Design review of a nanobody against a bacterial carboxypeptidase regulatory-like domain-containing protein

The starting design is a nanobody that lies across the target's strands, gripping them mainly with its CDR2 and CDR3 loops. Every structure here is a computational estimate, as is every gain, loss or tie, and nothing has been measured.

Target sequence: MRKLLTAALLALTTPLMAAEATGSIAGAADAGAQIVVTNIGSGEIIGIMVRDDGTYRAEGLKPGRDRIVETGPHHAPREVGVNAGKESQVDLAARK

Starting nanobody: QVQLQESGGGLVQAGGSLRLSCAASGNISSSNPFGWYRQAPGKEREFVASILFNGDTLYADSVKGRFTISRDNAKNTVYLQMNSLKPEDTAVYYCAVYRLGRAYYSRGNIYWGQGTQVTVSS

Numbering is sequential along each chain, without an antibody scheme. In CDR3, Tyr98 and Leu100 cover target Ile45 to Gly47, while Arg107 forms a salt bridge with target Glu44. CDR2 rests on target Val36, Ile40, Val69 and Thr71, and framework Tyr37 and Phe47 meet the turn around target Gly43. Residues are the binder's unless marked as the target's. Each round edits the reference, meaning the best design so far.

Round 1 swaps Thr57 to Ser and Gly101 to Ser, a pair worth a look because it leaves predicted binding about level. Ser57 keeps the backbone hydrogen bond to target Arg67. Ser101 loses its bond to target Gly47, but Tyr104 gains one to target Met49, perhaps compensating. The start remains the reference.

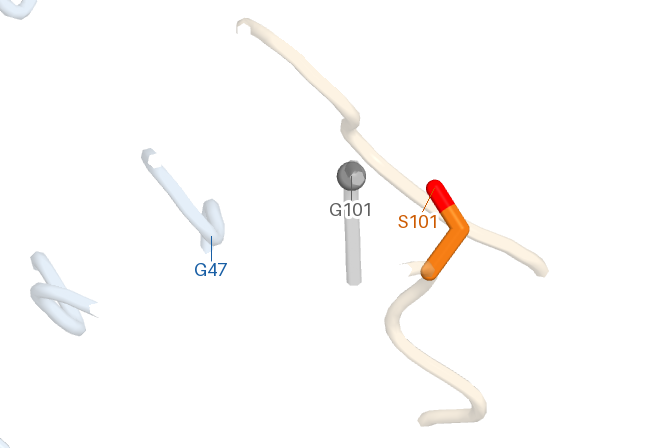
Gly101 to Ser beside target Gly47, with the old side chain gray, the new one orange and target residues blue. Only one of the repeated predictions is pictured each time, with dashes for its possible hydrogen bonds; a bond that most other predictions lack is treated as absent in the text.

If round 2 edits the binder by Asn54 to Phe, Leu58 to Val and Tyr104 to Leu, it is predicted to bind more strongly. Asn54 had no steady contact, whereas Phe54 lies against target Val69, Thr71 and Gly72. Val58 adds target Thr38 and Arg67 to its contact with target Ile40, and Leu104 pairs its backbone with target Met49. The added nonpolar coverage plausibly helps, though no swap is isolated. All three enter the reference.

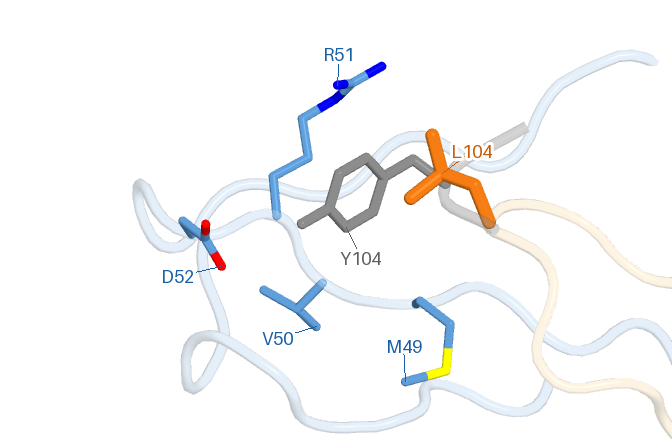
Tyr104 to Leu beside target Met49, Val50, Arg51 and Asp52.

Round 3 brings Val58 to Tyr, Leu104 to Gln and Ser106 to Pro, and honestly, the modelled mutant looks like a large step backward. No reliable pose emerges, so explanations are tentative. Tyrosine may crowd the site by target Ile40, and proline lacks the backbone NH that Ser106 could use in pairing with target Gly47. The reference stands.

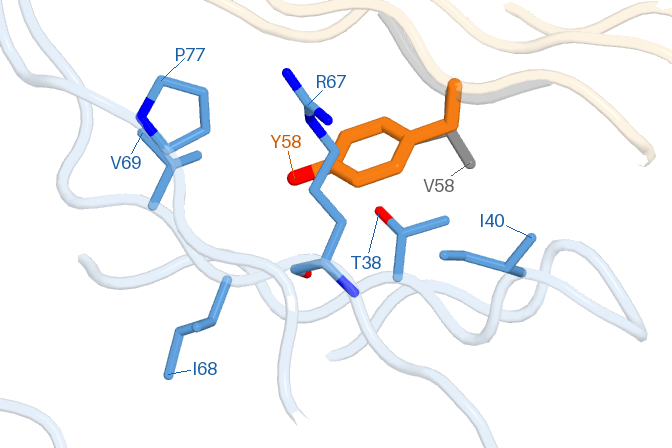
Val58 to Tyr near target Thr38, Ile40 and Arg67, with the variant laid onto the earlier design's pose.

Here's my read on round 4, Asp56 to Glu and Leu104 to Phe: probably a loss in predicted affinity. Phe104 keeps leucine's contacts with target Met49 and Arg51. Glu56, however, gives up the salt bridge to target Arg67 and the contact with target Pro77, only brushing target Val69. The longer side chain may misplace the charge. Neither swap stays.

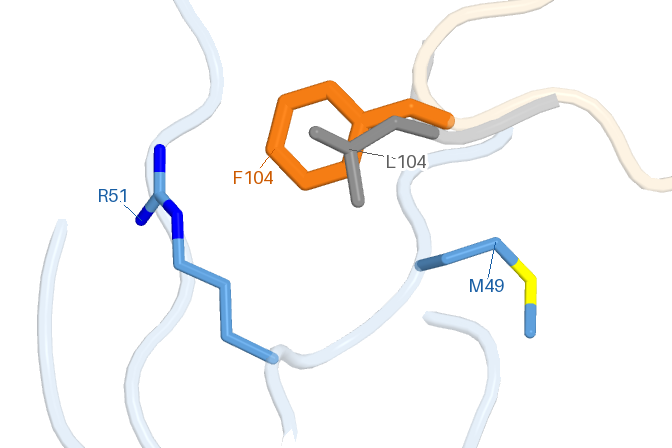
Leu104 to Phe beside target Met49 and Arg51.

In round 5, Phe54 to Leu, Asp56 to Glu and Gly108 to Leu are expected to weaken binding greatly. Leu54 retains only target Gly72, and Glu56 again misses the salt bridge. Leu108 touches target Ile45 but loses glycine's backbone bond to it. Both loops seem to suffer, and the reference is unchanged.

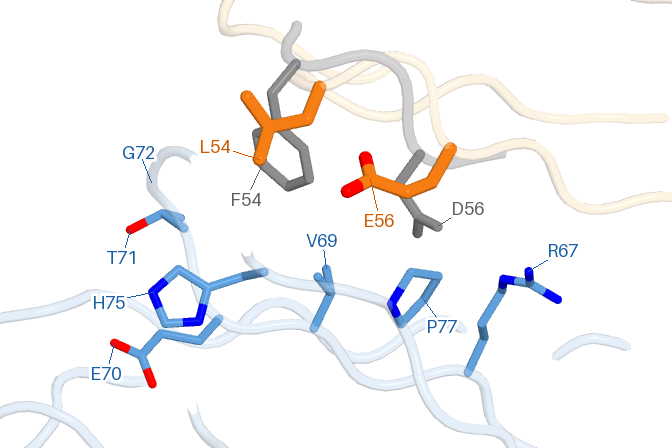
Phe54 to Leu and Asp56 to Glu near target Arg67, Val69, Thr71 and Gly72.

Round 6, Asn32 to Ser and Ile110 to Pro, is worth a look because it improves predicted binding. Neither position holds a steady target contact before or after. Elsewhere, Leu100 gains contact with target Ile46 and Gly47 and Gly101 bonds to target Gln34, while Arg107 loses its salt bridge. Proline may steady CDR3, but that is an inference. Both swaps carry forward.

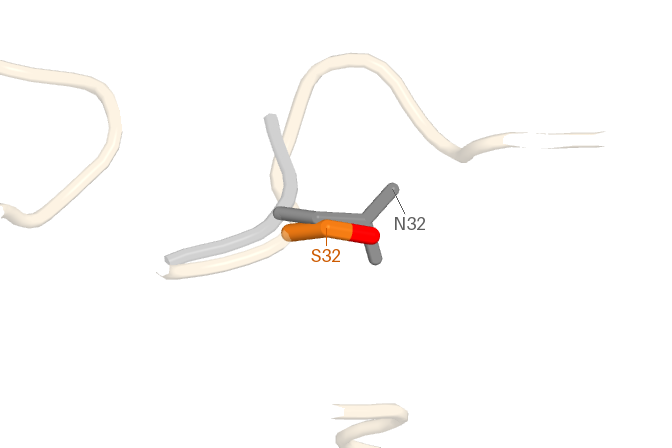
Asn32 to Ser, with no target residue close enough to be drawn.

With Val58 to Leu and Tyr98 to Phe in round 7, the binder is predicted to bind much less strongly. Leu58 touches the same residues as valine. Phe98 stays on target Ile45 but lacks the hydroxyl that bonded to the backbone of target Gly43, and Tyr37 loses its bond to target Ser42. These changes don't establish the cause of so large a drop. The reference holds.

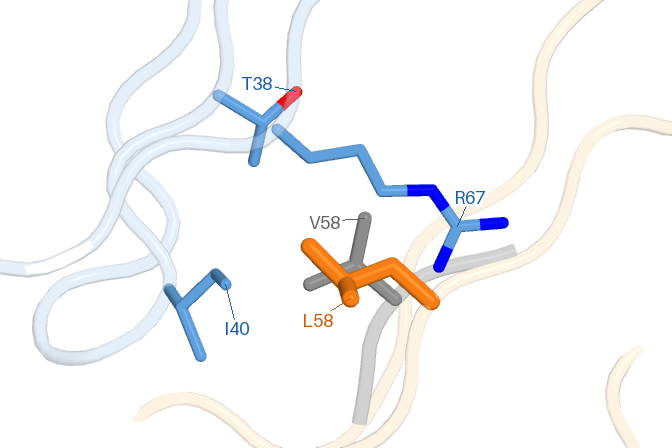
Val58 to Leu among target Thr38, Ile40 and Arg67.

Round 8 tries Phe54 to Tyr and Tyr105 to Trp, and frankly, the prediction looks like a major setback. Tyr54 trades target Pro73 for target His75. Trp105 still covers target Ile46 and Ile48 but loses the bond to the backbone of target Glu59. Extra bulk may fit poorly, and framework Lys64 also approaches the like-charged target Arg65. Both swaps are dropped.

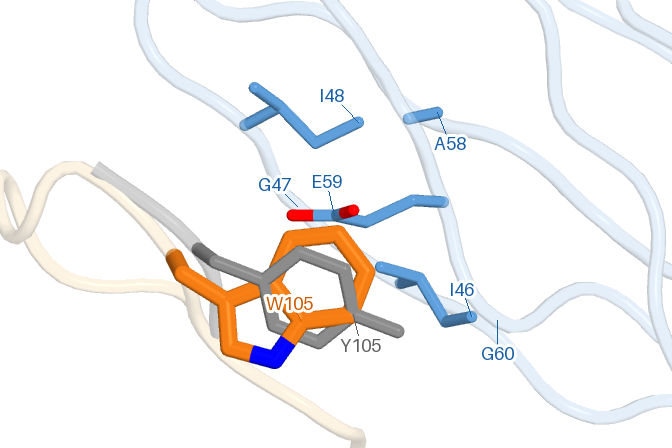
Tyr105 to Trp near target Ile46, Ile48 and Glu59.

My read on round 9, Leu100 to Ile and Arg107 to Glu: probably a large loss in predicted affinity. The model cannot settle on a pose. Isoleucine branches closer to the backbone and may not reproduce leucine's fit over target Ile45 to Gly47, while Glu107 could be repelled by target Glu44. The reference stays.

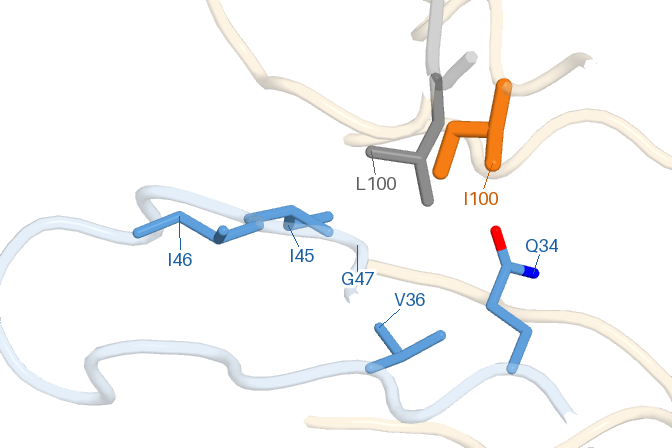
Leu100 to Ile near target Ile45, Ile46 and Gly47.

Pro33 to Glu and Ala103 to Pro, in round 10, are expected to weaken binding sharply. Pro33 in CDR1 rested on target Ile45, which Glu33 only grazes, and a charge is a poor partner for that nonpolar side chain. Position 103 remains marginal, but nearby Gly101 loses its bond to target Gln34, possibly because proline reshapes the loop. Neither is kept.

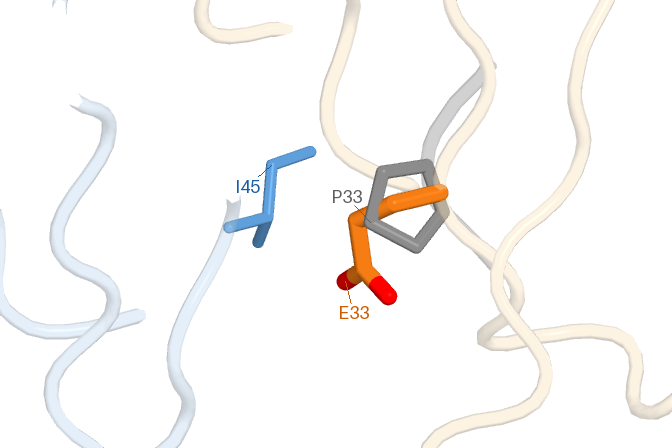
Pro33 to Glu beside target Ile45.

Round 11, Tyr98 to Leu and Ser106 to Arg, is worth a look because it impairs predicted binding. Arg106 preserves the backbone pairing with target Gly47. Leu98 touches target Ile45 without bonding to target Gly43, and Leu100 and Arg102 lose contact with target Ile46 and Met49, respectively. CDR3 may sit less snugly. The reference is retained.

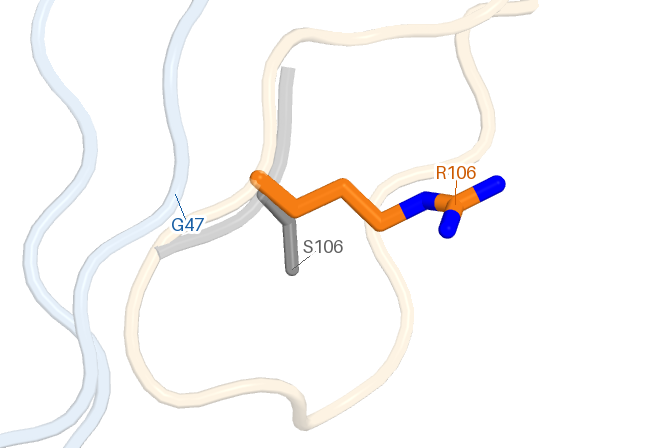
Ser106 to Arg beside target Gly47.

If round 12 applies Ala103 to Met, Tyr105 to Val and Gly108 to Trp, binding is predicted to be far weaker. Met103 reaches target Gly47 and Ile48, and Trp108 spreads over target Val36 and Ile45 to Gly47. Yet the backbone bond from position 108 to target Ile45 disappears, and Val105 has no steady contact. Added bulk apparently cannot replace that close fit. All three are discarded.

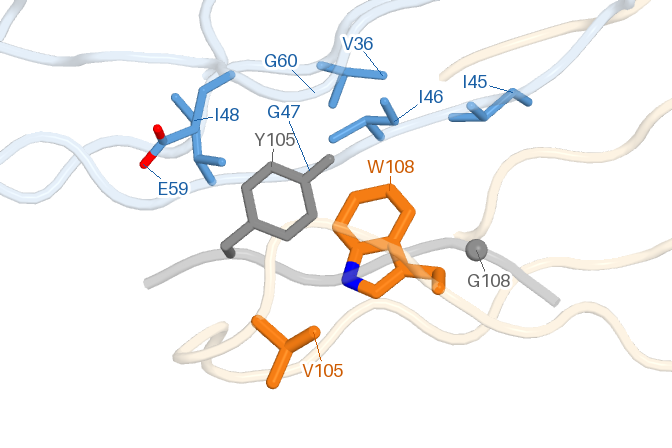
Tyr105 to Val and Gly108 to Trp near target Ile45, Ile46, Ile48 and Glu59.

Round 13 pairs Ser106 to Asn with Arg107 to Glu, and honestly, the computed result looks like a big step backward. Asn106 loses the backbone bond to target Gly47, Glu107 loses arginine's faint contacts, and Leu100 slips off target Ile45 and Gly47. Repulsion from target Glu44 could contribute. The reference stands.

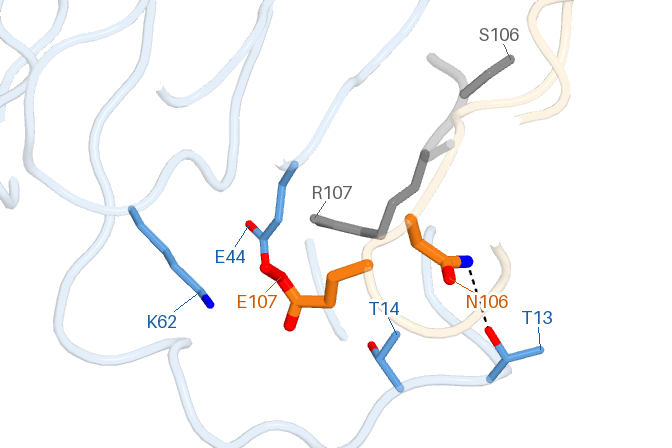
Ser106 to Asn and Arg107 to Glu with target Thr13, Thr14, Glu44 and Lys62, the old binder laid onto the new pose.

Here's my read on round 14, Tyr98 to Phe and Leu100 to Pro: probably a steep fall in predicted affinity. Phe98 again lacks the bond to target Gly43. Pro100 loses leucine's hold on the target strand, and Leu104 loses its backbone bond to target Met49, suggesting a disturbance along CDR3. Neither swap stays.

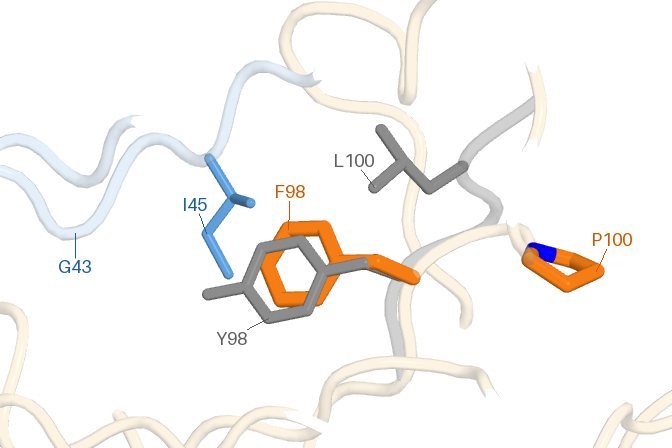
Leu100 to Pro and Tyr98 to Phe near target Gly43 and Ile45, with the old binder laid onto the new pose.

In round 15, Phe53 to Tyr, Asp56 to Asn and Leu100 to Ser are expected to weaken binding substantially. Tyr53 leaves target Thr71, and neutral Asn56 cannot form the salt bridge to target Arg67. Ser100 makes no steady contact, probably being too small and polar to cover the target's isoleucines. The reference is unchanged.

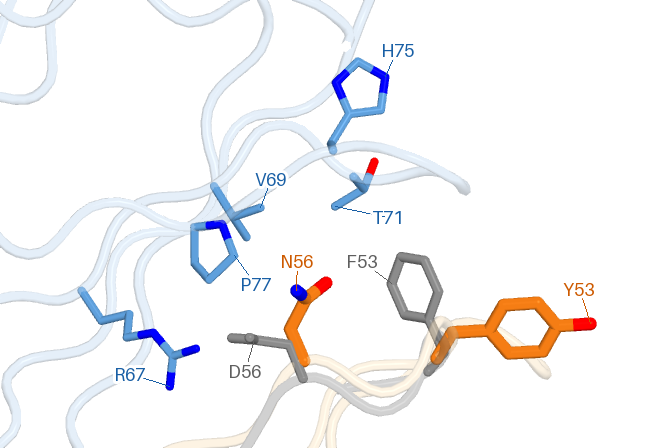
Asp56 to Asn and Phe53 to Tyr near target Arg67, Val69 and Thr71.

Round 16, Pro33 to Ala and Phe54 to Asn, is worth a look because it badly impairs predicted binding. Ala33 still touches target Ile45, but Asn54 abandons the loop at target Thr71 to Pro73. This reverses one swap from round 2 and supports a role for the phenyl ring, without isolating it. The reference holds.

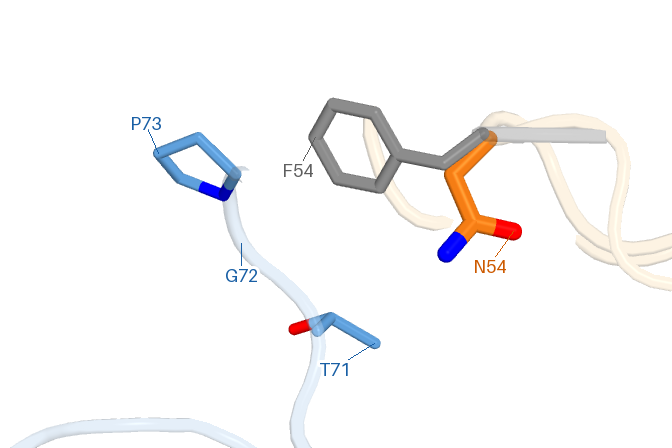
Phe54 to Asn beside target Thr71, Gly72 and Pro73.

Edited in round 17 by Thr57 to Ala, Tyr98 to His and Tyr105 to Ile, the binder is predicted to bind about as strongly. Position 57 still just brushes target Arg67. His98 keeps target Ile45, and Ile105 contacts target Ile48 and Glu59. Both tyrosines' hydrogen bonds vanish, as does Tyr37's to target Ser42, so losing these bonds cannot alone explain the earlier drops. Arg107 may compensate by engaging target Glu44 and Glu59. The reference stays.

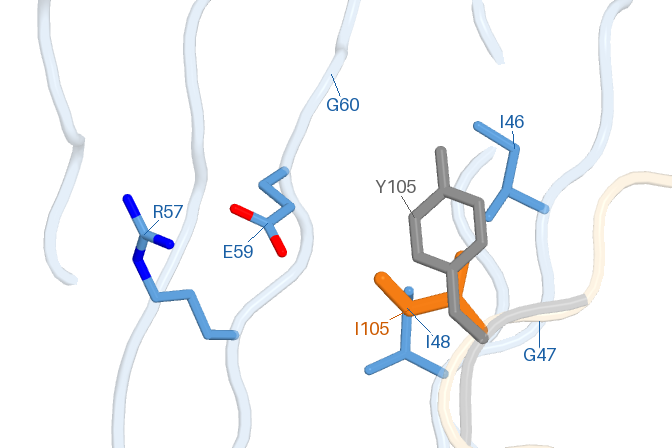
Tyr105 to Ile near target Ile46, Ile48 and Glu59.

Round 18 makes Ser50 to Glu, Arg102 to Lys and Ala103 to Leu, and frankly, the modelled mutant looks much worse. There is no trustworthy pose to inspect. Ser50 only grazed target Thr38, so glutamate might bury a charge there, while lysine may not reproduce Arg102's contact with target Met49. None is kept.

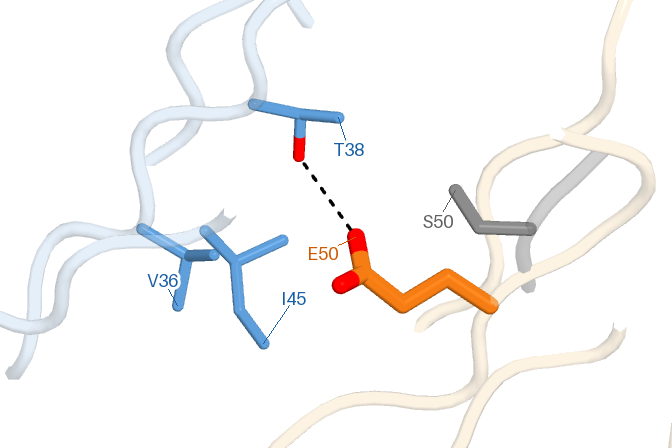
Ser50 to Glu near target Val36, Thr38 and Ile45.

My read on round 19, Phe34 to Met and Phe53 to Trp: probably a gain in predicted affinity. Position 34 has no steady target contact either way. Trp53 keeps target Thr71, and neighboring Phe54 regains target Val69, although Leu100 loses target Ile46. The larger ring may seat CDR2 better, but the contacts explain little. Both swaps enter the reference.

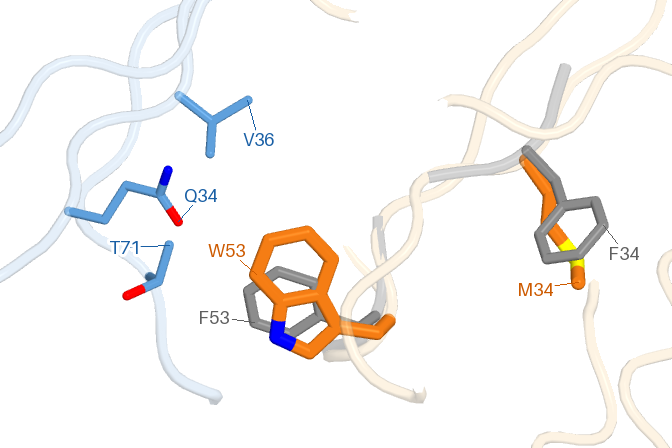
Phe53 to Trp and Phe34 to Met near target Gln34, Val36 and Thr71.

That design is the best overall, with a confidently modelled interface and far better predicted binding than the start. It carries Ser32, Met34, Trp53, Phe54, Val58, Leu104 and Pro110.

Final nanobody: QVQLQESGGGLVQAGGSLRLSCAASGNISSSSPMGWYRQAPGKEREFVASILWFGDTVYADSVKGRFTISRDNAKNTVYLQMNSLKPEDTAVYYCAVYRLGRALYSRGNPYWGQGTQVTVSS

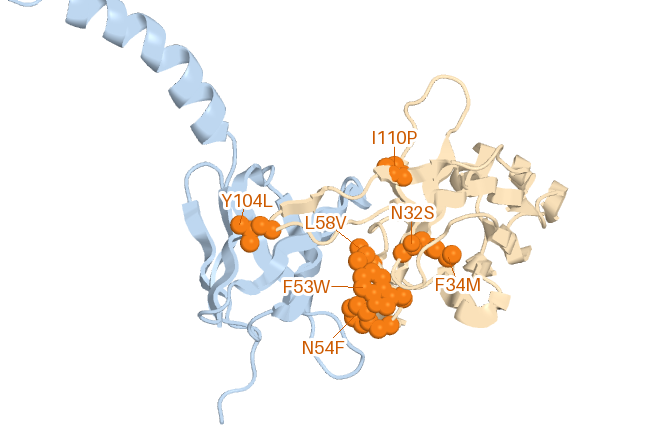
The whole final complex, with the target pale blue, the binder pale orange and side chains that differ from the start as orange spheres.

The predictions favor a CDR3 that follows the target strand from Ile45 to Met49, with backbone bonds from Gly108, Ser106 and Leu104. They favor nonpolar cover from Leu100 and Pro33 over target Ile45, with Tyr98 alongside and Tyr105 over target Ile46 and Ile48, although His98 and Ile105 are tolerated in one combination. In CDR2, they favor the aromatic Trp53 and Phe54 around target Thr71, compact Val58 by target Ile40, and the short, charged Asp56 against target Arg67.

They disfavor bulk at 108, glutamate at 107, proline at 100, 103 or 106, and even conservative replacements for Phe54, Asp56 or Leu100. Arg107's salt bridge to target Glu44 is a poor guide, since it returns in several designs predicted to be weaker. Every round combines swaps, so these are patterns across variants, and the share of any single residue remains uncertain.